# Binder Design Workshop: A Helical Minibinder on TsaB

One arginine stands out at this site. It is a positive charge at the edge of a patch built mostly from alanine, glycine and leucine, and a binder has to satisfy both. The target is TsaB from a Trueperaceae bacterium, a protein that helps a partner enzyme modify transfer RNA. The binder is a 63-residue minibinder.

Target sequence: MTSDPSPWYLGLDTATPWLALALWSPAGADGATDVVHRHAIDLGRDLAGALMGELDAFVRAHDVAPEALRAIGVGVGPGSFTGIRIGIAAALGLGRGLGVAVAGAGTLEALALAGLDDGEVGWSAIDARRGAVYAGRFRRIGDDIDVLEEGRRRPRAEVPPGARLVEGIAPDAFHAARAARAGAPLLPRYG

Starting design: MKLKSKQLLEFRFYVKMAEAGSDDEKIRKLAEKLYKIGKENGFSSEEIEEARRKAEAELKKFE

Backbone model:
């Protein structure tokens, strides 16, 4: 008797100028190790044109069969309105094609996961133009992110000077992959 | 990633419709381009239109 193939979860986040991707196979009861692959690339305004190719290359580079994907997680923002819509659409289209569910994950939390050390408290921010940011305050515990202050659009000056601040890096799409396994609801946070 | 060609057509509709939003001119240009791709891959006009409608209906839920 063959055992079921290892499950994989795909995460993507396009709410920032980055295309952020993650593939995750959690440790199983059979002793299989936890595997996480990450990829991020700054695509700017060519996101829609490049997304399928980058996603295909990423999945192939790690030898993940599309049929092994159990669910997809997608960053829901806040951030770029067009970027968020493209990411959700890609996740829905891929999920429909593969017959798997799509979950939502907060983009500021994905930034916190990328930039905060274990146990650290800090702010995550995404430029919202015209002197504003989307910003919230978080605590990292292992791979979990606790929300201390909800993300919202606010003047940049409201982020305390000298505070620990995560900004200007790619979100960690592993946060979306974890949301996929958890079955989190897909609820956009355009901002 | 190896999607079947119908699944790939559907994926392209999802992504491109999200990019076009409510812009009628972008939607028209998208339809022309995706119909050509669908025809090149052997899909009937009915199959191409079904893929378009499916993507449109699902994306509407997230507007």
């Amino acid at each position: 008797m063959t055992s079921d193939p290892s499950p994989w979860y795909l995460g993507l986040d396009t709410a920032t100028p980055w295309l952020a991707l993650a593939l995750w196979s959690p440790a199983g009861a059979d002793g299989a190790t936890d595997v996480v692959h990450r990829h991020a690339i700054d695509l700017g305004r060519d996101l829609a044109g490049a997304l399928m190719g980058e996603l295909d290359a990423f999945v192939r580079a790690h030898d993940v069969a599309p049929e092994a994907l159990r669910a997809i997680g997608v960053g829901v923002g806040p951030g770029s309105f067009t970027g968020i819509r493209i990411g959700i659409a890609a996740a829905l289209g891929l999920g429909r094609g593969l017959g798997v569910a799509v979950a939502g994950a907060g983009t500021l939390e994905a930034l916190a996961l990328a930039g905060l050390d274990d146990g650290e408290v800090g702010w995550s921010a995404i430029d919202a133009r015209r002197g504003a940011v989307y910003a919230g305050r978080f605590r990292r515990i292992g791979d979990d992110i606790d929300v201390l202050e909800e993300g919202r659009r606010r003047p940049r000056a409201e982020v305390p000077p000298g505070a620990r601040l995560v900004e200007g890096i790619a979100p960690d799409a592993f946060h979306a992959a974890r949301a996929a396994r958890a079955g989190a609801p897909l609820l956009p946070r355009y901002g | 990633m190896k999607l079947k060609s119908k699944q790939l057509l559907e994926f392209r509709f999802y992504v491109k419709m999200a990019e076009a939003g409510s812009d009628d001119e972008k939607i028209r240009k998208l339809a022309e381009k995706l119909y050509k791709i669908g025809k090149e891959n052997g899909f009937s006009s009915e199959e191409i239109e079904e893929a378009r409608r499916k993507a449109e209906a699902e994306l509407k839920k997230f507007e």

The arginine is the target's Arg96. In the starting design, the binder's Glu58 forms a salt bridge with it. Helix 1 of the binder covers the small residues nearby, the N-terminal loop reaches Asp56 and Pro66, and helix 3 covers Leu92 and Pro188.

Structures and outcomes here are both computed by a prediction model, not measured, and real binding may differ. Each trial mutates the current lead, and a variant that ranks better replaces it.

## 1. Leu8 and Leu59

Problem: Leucine 8 to alanine is paired with leucine 59 to histidine. On helix 1, the binder's Leu8 packs against the target's Met52. On helix 3, Leu59 covers Ala89. Does the interface need both leucines?

Solution: The variant ranks worse, so the starting design stays the current lead. The model finds no dependable placement for either new residue. Probably the loss of greasy surface matters, since alanine is smaller and histidine more polar.

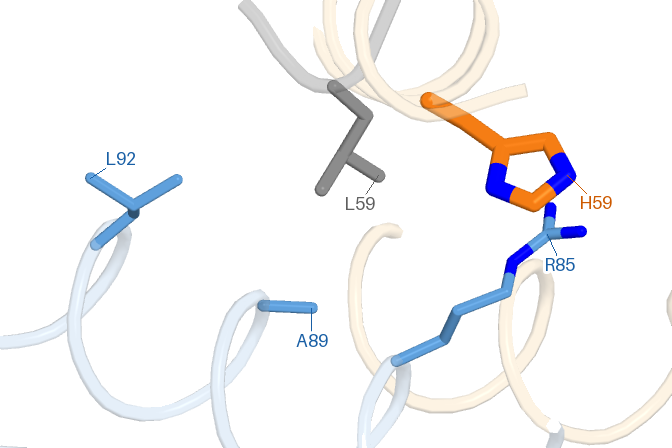
Leucine 59 to histidine, with the old side chain in gray, the new one in orange and the target's Arg85, Ala89 and Leu92 in blue. Throughout, dashed lines are the polar contacts of just the one model drawn; some don't hold up in repeat predictions, and the text doesn't count them.

## 2. Lys16 and Phe62

Problem: The mutations are lysine 16 to histidine and phenylalanine 62 to tyrosine. Lys16, on helix 1, only grazes the target's Ala48 and Gly49. Phe62, near the end of helix 3, packs on Leu92, Leu186 and Pro188, and its backbone hydrogen-bonds to Tyr190. What do two new rings do?

Solution: This variant is predicted to bind more tightly and becomes the current lead. His16 now packs on Ala48, while Tyr62 keeps every contact of the old phenylalanine. The fuller contact from His16 may help, but the two mutations cannot be separated.

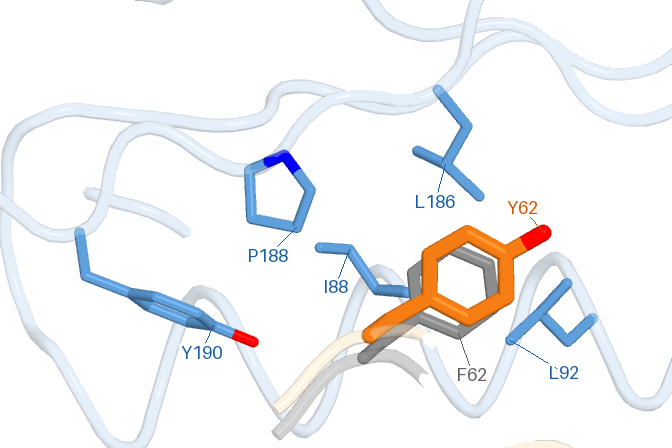
Phenylalanine 62 to tyrosine, beside the target's Ile88, Leu92, Leu186, Pro188 and Tyr190.

## 3. Tyr14 and Glu58

Problem: Tyrosine 14 to lysine comes with glutamate 58 to isoleucine. In the current lead, Tyr14 lies on helix 1 against the target's Ala89, Leu92, Gly93 and Arg96. Glu58, on helix 3, packs on Leu92 and holds the salt bridge with Arg96. Can the charge move from one helix to the other?

Solution: The variant falls far behind in the prediction, and the lead is unchanged. Neither new side chain settles into a reliable position. A likely factor is charge: isoleucine cannot pair with Arg96, and lysine brings a second positive charge close to it.

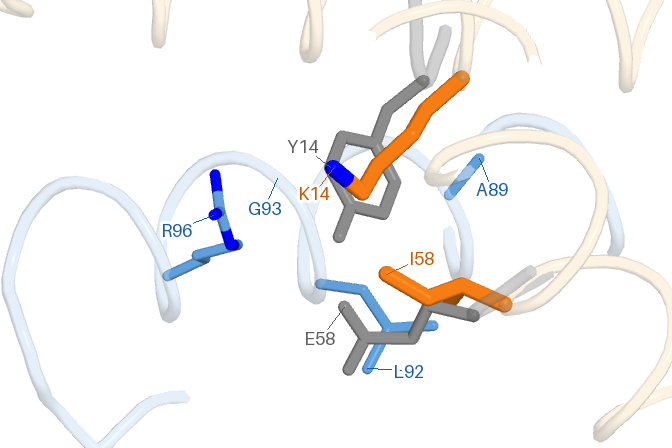
Tyrosine 14 to lysine and glutamate 58 to isoleucine, with the target's Ala89, Leu92, Gly93 and Arg96.

## 4. Gln7 and Tyr14

Problem: Here glutamine 7 becomes asparagine and tyrosine 14 becomes tryptophan. The side chain of Gln7, on helix 1, hydrogen-bonds to the backbone of the target's Gly97 and packs on that residue. Tyr14 has the same neighbors as before. Will a shorter amide and a larger ring do the same jobs?

Solution: It ranks far worse, and the current lead holds. The model cannot place either residue with confidence. Size is the plausible culprit, with asparagine perhaps too short to reach Gly97 and tryptophan perhaps too bulky for its neighbors.

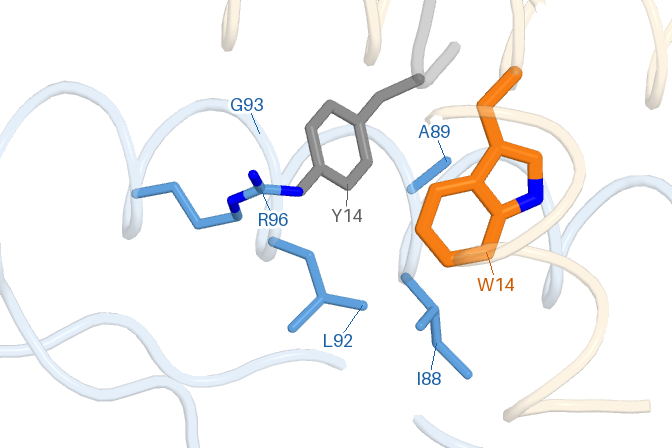
Tyrosine 14 to tryptophan, near the target's Ile88, Ala89, Leu92, Gly93 and Arg96.

## 5. Leu3 and Gln7

Problem: Glutamine 7 to asparagine appears again, now with leucine 3 to alanine. Leu3, in the N-terminal loop, packs on the target's Leu94 and Leu98, and Gln7 still bonds to Gly97. How much do these two side chains matter at this end of the binder?

Solution: Predicted binding is much weaker, so the lead stays as it is. No trustworthy pose emerges for Ala3 or Asn7. Both replacements are shorter, which probably costs contact, though the trial does not show which loss weighs more.

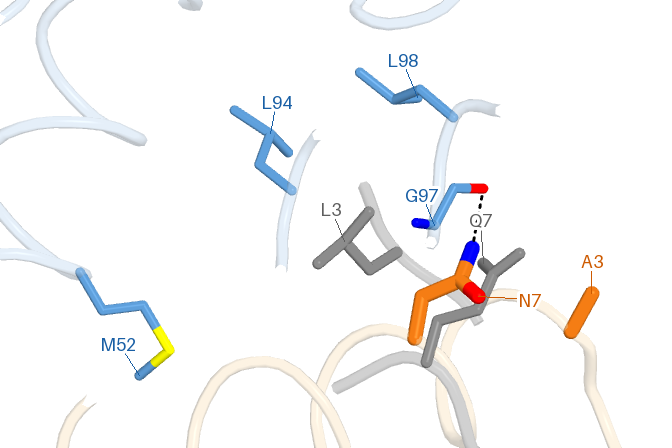
Glutamine 7 to asparagine and leucine 3 to alanine, with the target's Met52, Leu94, Gly97 and Leu98.

## 6. Gln7, Phe11, Glu19 and Tyr62

Problem: Four mutations come together: glutamine 7 to tyrosine, phenylalanine 11 to leucine, glutamate 19 to phenylalanine, and tyrosine 62 to phenylalanine. Gln7 bonds to Gly97. Phe11 packs on the target's Met52, Ala90, Gly93 and Leu94, and Glu19 on Ala48 and Ile86. Tyr62 covers Leu92, Leu186 and Pro188. Does a greasier face fit better?

Solution: The variant comes out far behind, and the current lead survives. All four new residues lack a dependable placement. One plausible cost is the amide of Gln7, which tyrosine cannot replace, but the blame cannot be divided among four mutations.

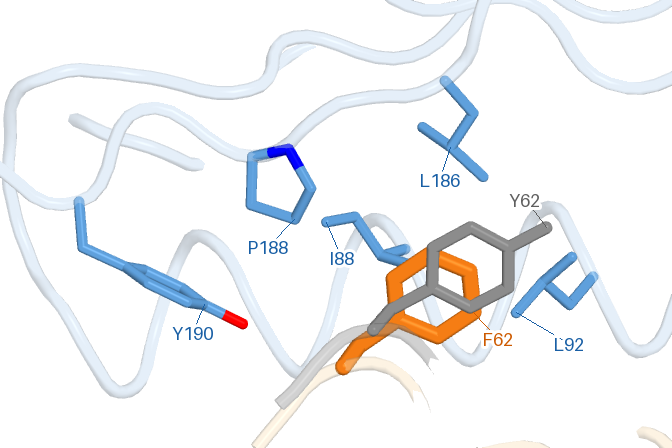
Tyrosine 62 to phenylalanine, with the target's Ile88, Leu92, Leu186, Pro188 and Tyr190.

## 7. Tyr14 and Glu58 again

Problem: Tyrosine 14 to histidine joins glutamate 58 to phenylalanine. Tyr14 rests on Ala89, Leu92, Gly93 and Arg96 of the target, and Glu58 pairs with Arg96 while touching Leu92. Can two different rings take over?

Solution: This pair ranks far worse, leaving the lead in place. Neither ring is positioned with any certainty. Phenylalanine has no charge to offer Arg96, which is a reasonable part of the explanation.

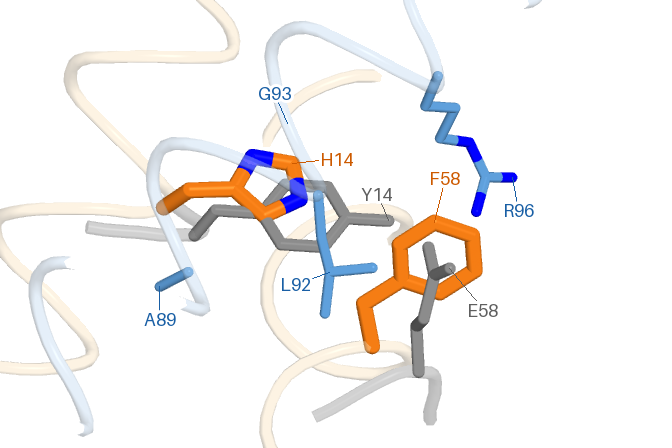
Tyrosine 14 to histidine and glutamate 58 to phenylalanine, by the target's Ala89, Leu92, Gly93 and Arg96.

## 8. Leu3 and Leu59

Problem: Leucine 3 changes to glutamate and leucine 59 to glycine. Leu3 packs on the target's Leu94 and Leu98 from the loop, and Leu59 covers Ala89 from helix 3. What happens when one site gains a charge and the other loses its side chain?

Solution: The prediction puts this variant far behind, and the current lead remains. Both positions lose their reliable pose. A charge facing two leucines is unfavorable, and glycine has no side chain to cover Ala89, so either could contribute.

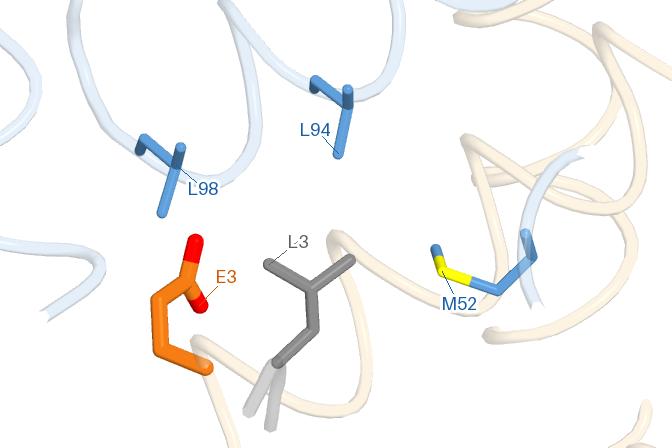
Leucine 3 to glutamate, the variant laid onto the earlier design's pose, with the target's Met52, Leu94 and Leu98.

## 9. Gln7 and Glu58

Problem: Two arginines arrive, through glutamine 7 to arginine and glutamate 58 to arginine. Gln7 makes the side-chain hydrogen bond to the backbone of Gly97, and Glu58 the salt bridge with Arg96. Does the target accept positive charge here?

Solution: Much weaker binding is predicted, and the lead does not change. The model settles on no clear position for either arginine. At position 58, an attraction to Arg96 is replaced by a like charge, which probably hurts.

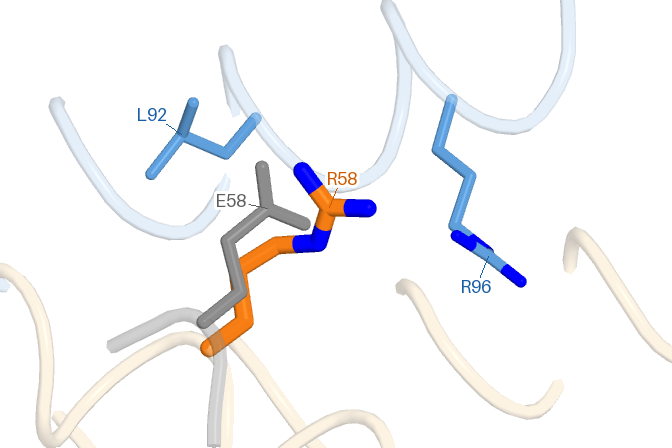
Glutamate 58 to arginine, facing the target's Leu92 and Arg96.

## 10. Gly21 and Leu59

Problem: The mutations are glycine 21 to asparagine and leucine 59 to tryptophan. Gly21, in the loop after helix 1, comes only marginally near the target's Arg85. Leu59 packs on Ala89. Is there room for more bulk?

Solution: The variant ranks far worse, and the current lead stands. Neither residue gets a confident placement. Tryptophan may simply be too large beside Ala89, although the glycine change could also play a part.

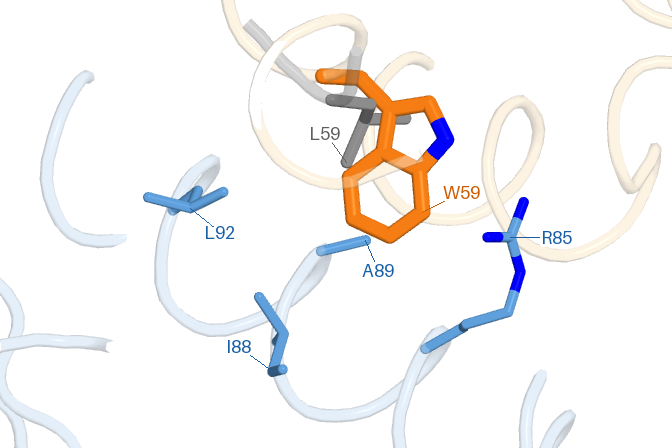
Leucine 59 to tryptophan, near the target's Arg85, Ile88, Ala89 and Leu92.

## 11. Met1 and Phe11

Problem: Methionine 1 to asparagine is combined with phenylalanine 11 to glutamate. Met1 packs on the target's Asp56, Val59 and Pro66, and its backbone hydrogen-bonds to Asp56. Phe11 sits against Met52, Ala90, Gly93 and Leu94. Can polar side chains serve at these two spots?

Solution: They come out far behind in the prediction, so nothing is carried forward. Both lose a well-defined pose. Polar or charged groups are a poor match for these mostly apolar neighbors, which likely explains some of the drop.

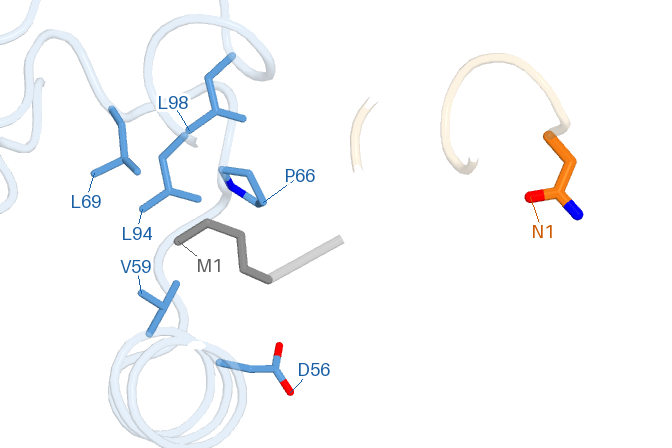
Methionine 1 to asparagine, the variant laid onto the earlier design's pose, with the target's Asp56, Val59, Pro66, Leu69, Leu94 and Leu98.

## 12. Glu10, Phe11, Ala18 and Glu63

Problem: This set holds glutamate 10 to phenylalanine, phenylalanine 11 to serine, alanine 18 to lysine, and glutamate 63 to phenylalanine. Glu10 is marginally close to Arg96, and Glu63 to Arg85 and Tyr190. Phe11 packs on Met52, Ala90, Gly93 and Leu94. Ala18 packs on Arg85 and Ile86, with a backbone hydrogen bond to Arg85. Does the rearranged surface still fit?

Solution: It ranks far worse, and the lead is kept. None of the four is placed reliably. Serine is small and polar where a large ring was, a probable cost, but the set does not isolate it.

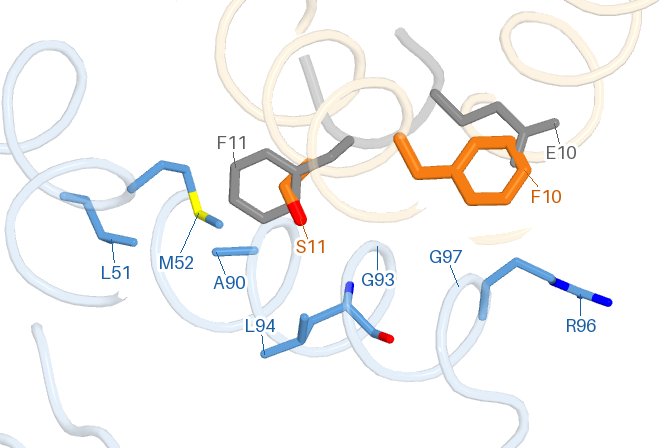
Phenylalanine 11 to serine and glutamate 10 to phenylalanine, with the target's Leu51, Met52, Ala90, Gly93, Leu94, Arg96 and Gly97.

## 13. Met1, Lys6, Phe11 and Lys54

Problem: Methionine 1 to leucine, lysine 6 to leucine, phenylalanine 11 to tyrosine and lysine 54 to arginine are tried together. Met1 and Phe11 keep the contacts described in trial 11. Lys6 and Lys54 have no steady contact with the target. What does this mixture do?

Solution: The variant is predicted to bind more tightly and becomes the current lead. Leu1 packs on Leu55, Val59, Pro66 and Leu94 and keeps the backbone bond to Asp56. Tyr11 retains the old ring's contacts, and Leu6 still touches nothing. Arg54 packs on Arg96 despite the like charge, while the salt bridge to Arg96 passes from Glu58 to Glu10. Leu1's apolar contacts may help, but no single mutation earns the credit.

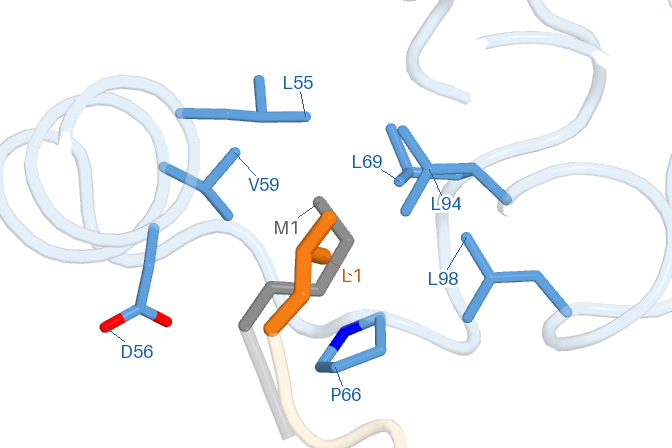
Methionine 1 to leucine, among the target's Leu55, Asp56, Val59, Pro66, Leu69, Leu94 and Leu98.

## 14. Lys2 and Lys29

Problem: Lysine 2 becomes asparagine and lysine 29 becomes glutamate. Lys2, in the N-terminal loop, is only loosely near the target's Pro66. Lys29, on helix 2, is away from the interface. Can such peripheral changes matter?

Solution: The pair ranks better and is carried forward as the current lead. Asn2 now packs on Pro66, Glu29 still meets nothing on the target, and Tyr11 gives up its contact with Leu94. These small shifts do not clearly explain the gain.

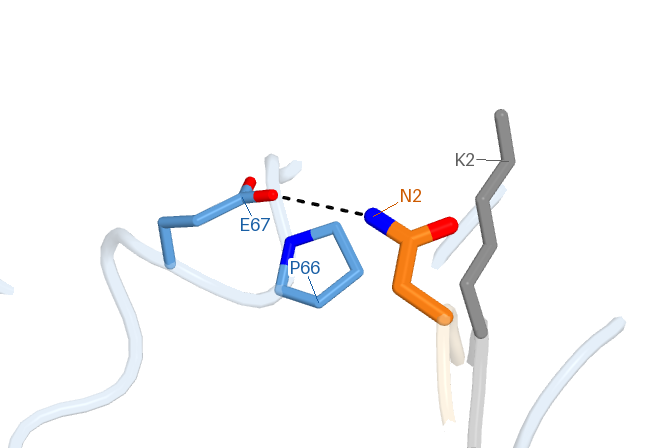
Lysine 2 to asparagine, with the target's Pro66 and Glu67.

## 15. Tyr11 and Tyr14

Problem: Both helix 1 tyrosines lose their hydroxyl groups: tyrosine 11 to phenylalanine and tyrosine 14 to phenylalanine. Tyr11 packs on Met52, Ala90 and Gly93 of the target, and Tyr14 on Ala89, Leu92 and Gly93. Are the rings enough?

Solution: The variant comes out far behind, and the lead is retained. Yet Phe11 keeps its contacts and adds Leu94, and Phe14 keeps its own and adds Arg96. The contacts therefore do not explain the drop. Loss of the polar hydroxyls is one possibility.

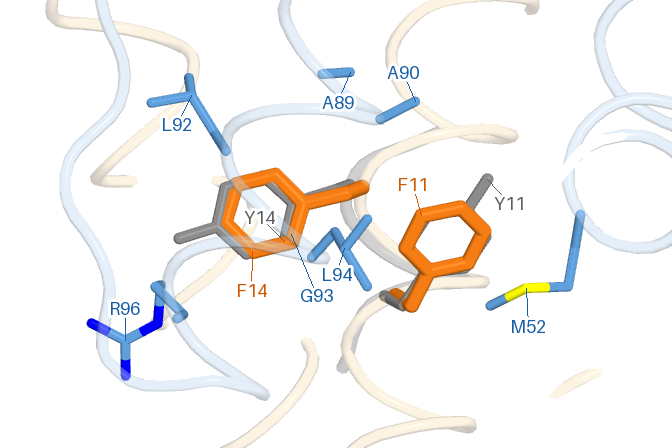
Tyrosine 11 to phenylalanine and tyrosine 14 to phenylalanine, with the target's Met52, Ala89, Ala90, Leu92, Gly93, Leu94 and Arg96.

## 16. Ser5 and Asp24

Problem: The mutations are serine 5 to proline, early in helix 1, and aspartate 24 to glutamate, on helix 2. Neither old residue steadily touches the target. Can changes away from the interface shift the prediction?

Solution: This variant ranks better and becomes the current lead. Pro5 and Glu24 make no steady contact either. Val15 trades Ala48 for Ala89, which is too little to account for the result.

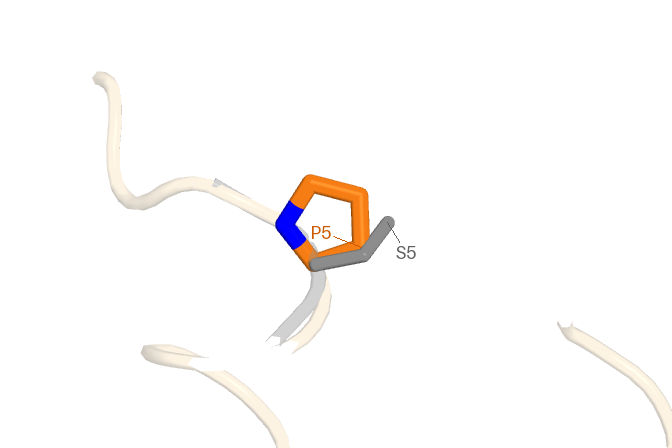
Serine 5 to proline, with no target residue close enough to be drawn.

## The final design

The last lead is the best design overall, and it ranks far better than the starting design.

Final design: LNLKPLQLLEYRFYVHMAEAGSDEEKIRELAEKLYKIGKENGFSSEEIEEARRRAEAELKKYE

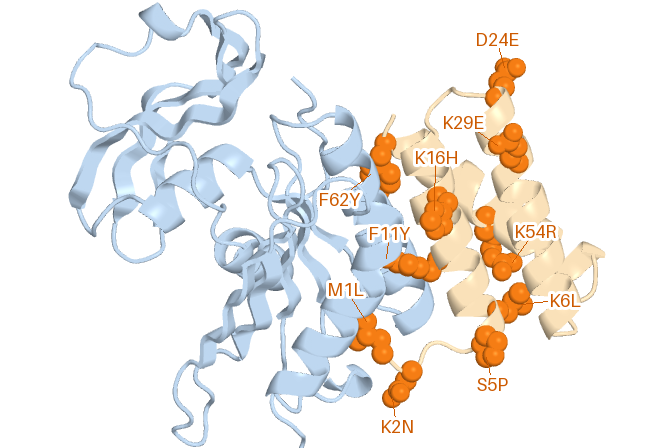
The whole final complex, with the target in pale blue, the binder in pale orange and the side chains that differ from the start as orange spheres.

## What this target wants from a binder

The predictions favor an apolar N-terminal loop. Leucine suits position 1, near Leu55, Val59 and Pro66, and position 3, near Leu94 and Leu98. Polar or shortened replacements there appear only in variants that fall far behind.

Along helix 1, the predictions favor glutamine at position 7, where its side chain bonds to the backbone of Gly97; asparagine, tyrosine and arginine all appear in losing sets. Tyrosine is the best-supported choice at positions 11 and 14, against the small residues around Gly93. Histidine at 16 accompanies a gain and packs on Ala48.

On helix 3, leucine fits position 59 over Ala89 better than histidine, glycine or tryptophan appear to. Tyrosine at 62 covers Leu92, Leu186 and Pro188. Arg96 calls for a nearby negative charge: Glu10 forms the salt bridge in the final design, and keeping Glu58 as well is the cautious choice.

What to avoid, on these predictions, is charge against the apolar patch, oversized rings beside Ala89, and loss of the acidic partners of Arg96. Arg54 sits near Arg96 in the final design, so a like charge there is tolerated, not shown to help. Because every trial combines mutations, each of these lessons remains an inference about a position, not a proven effect.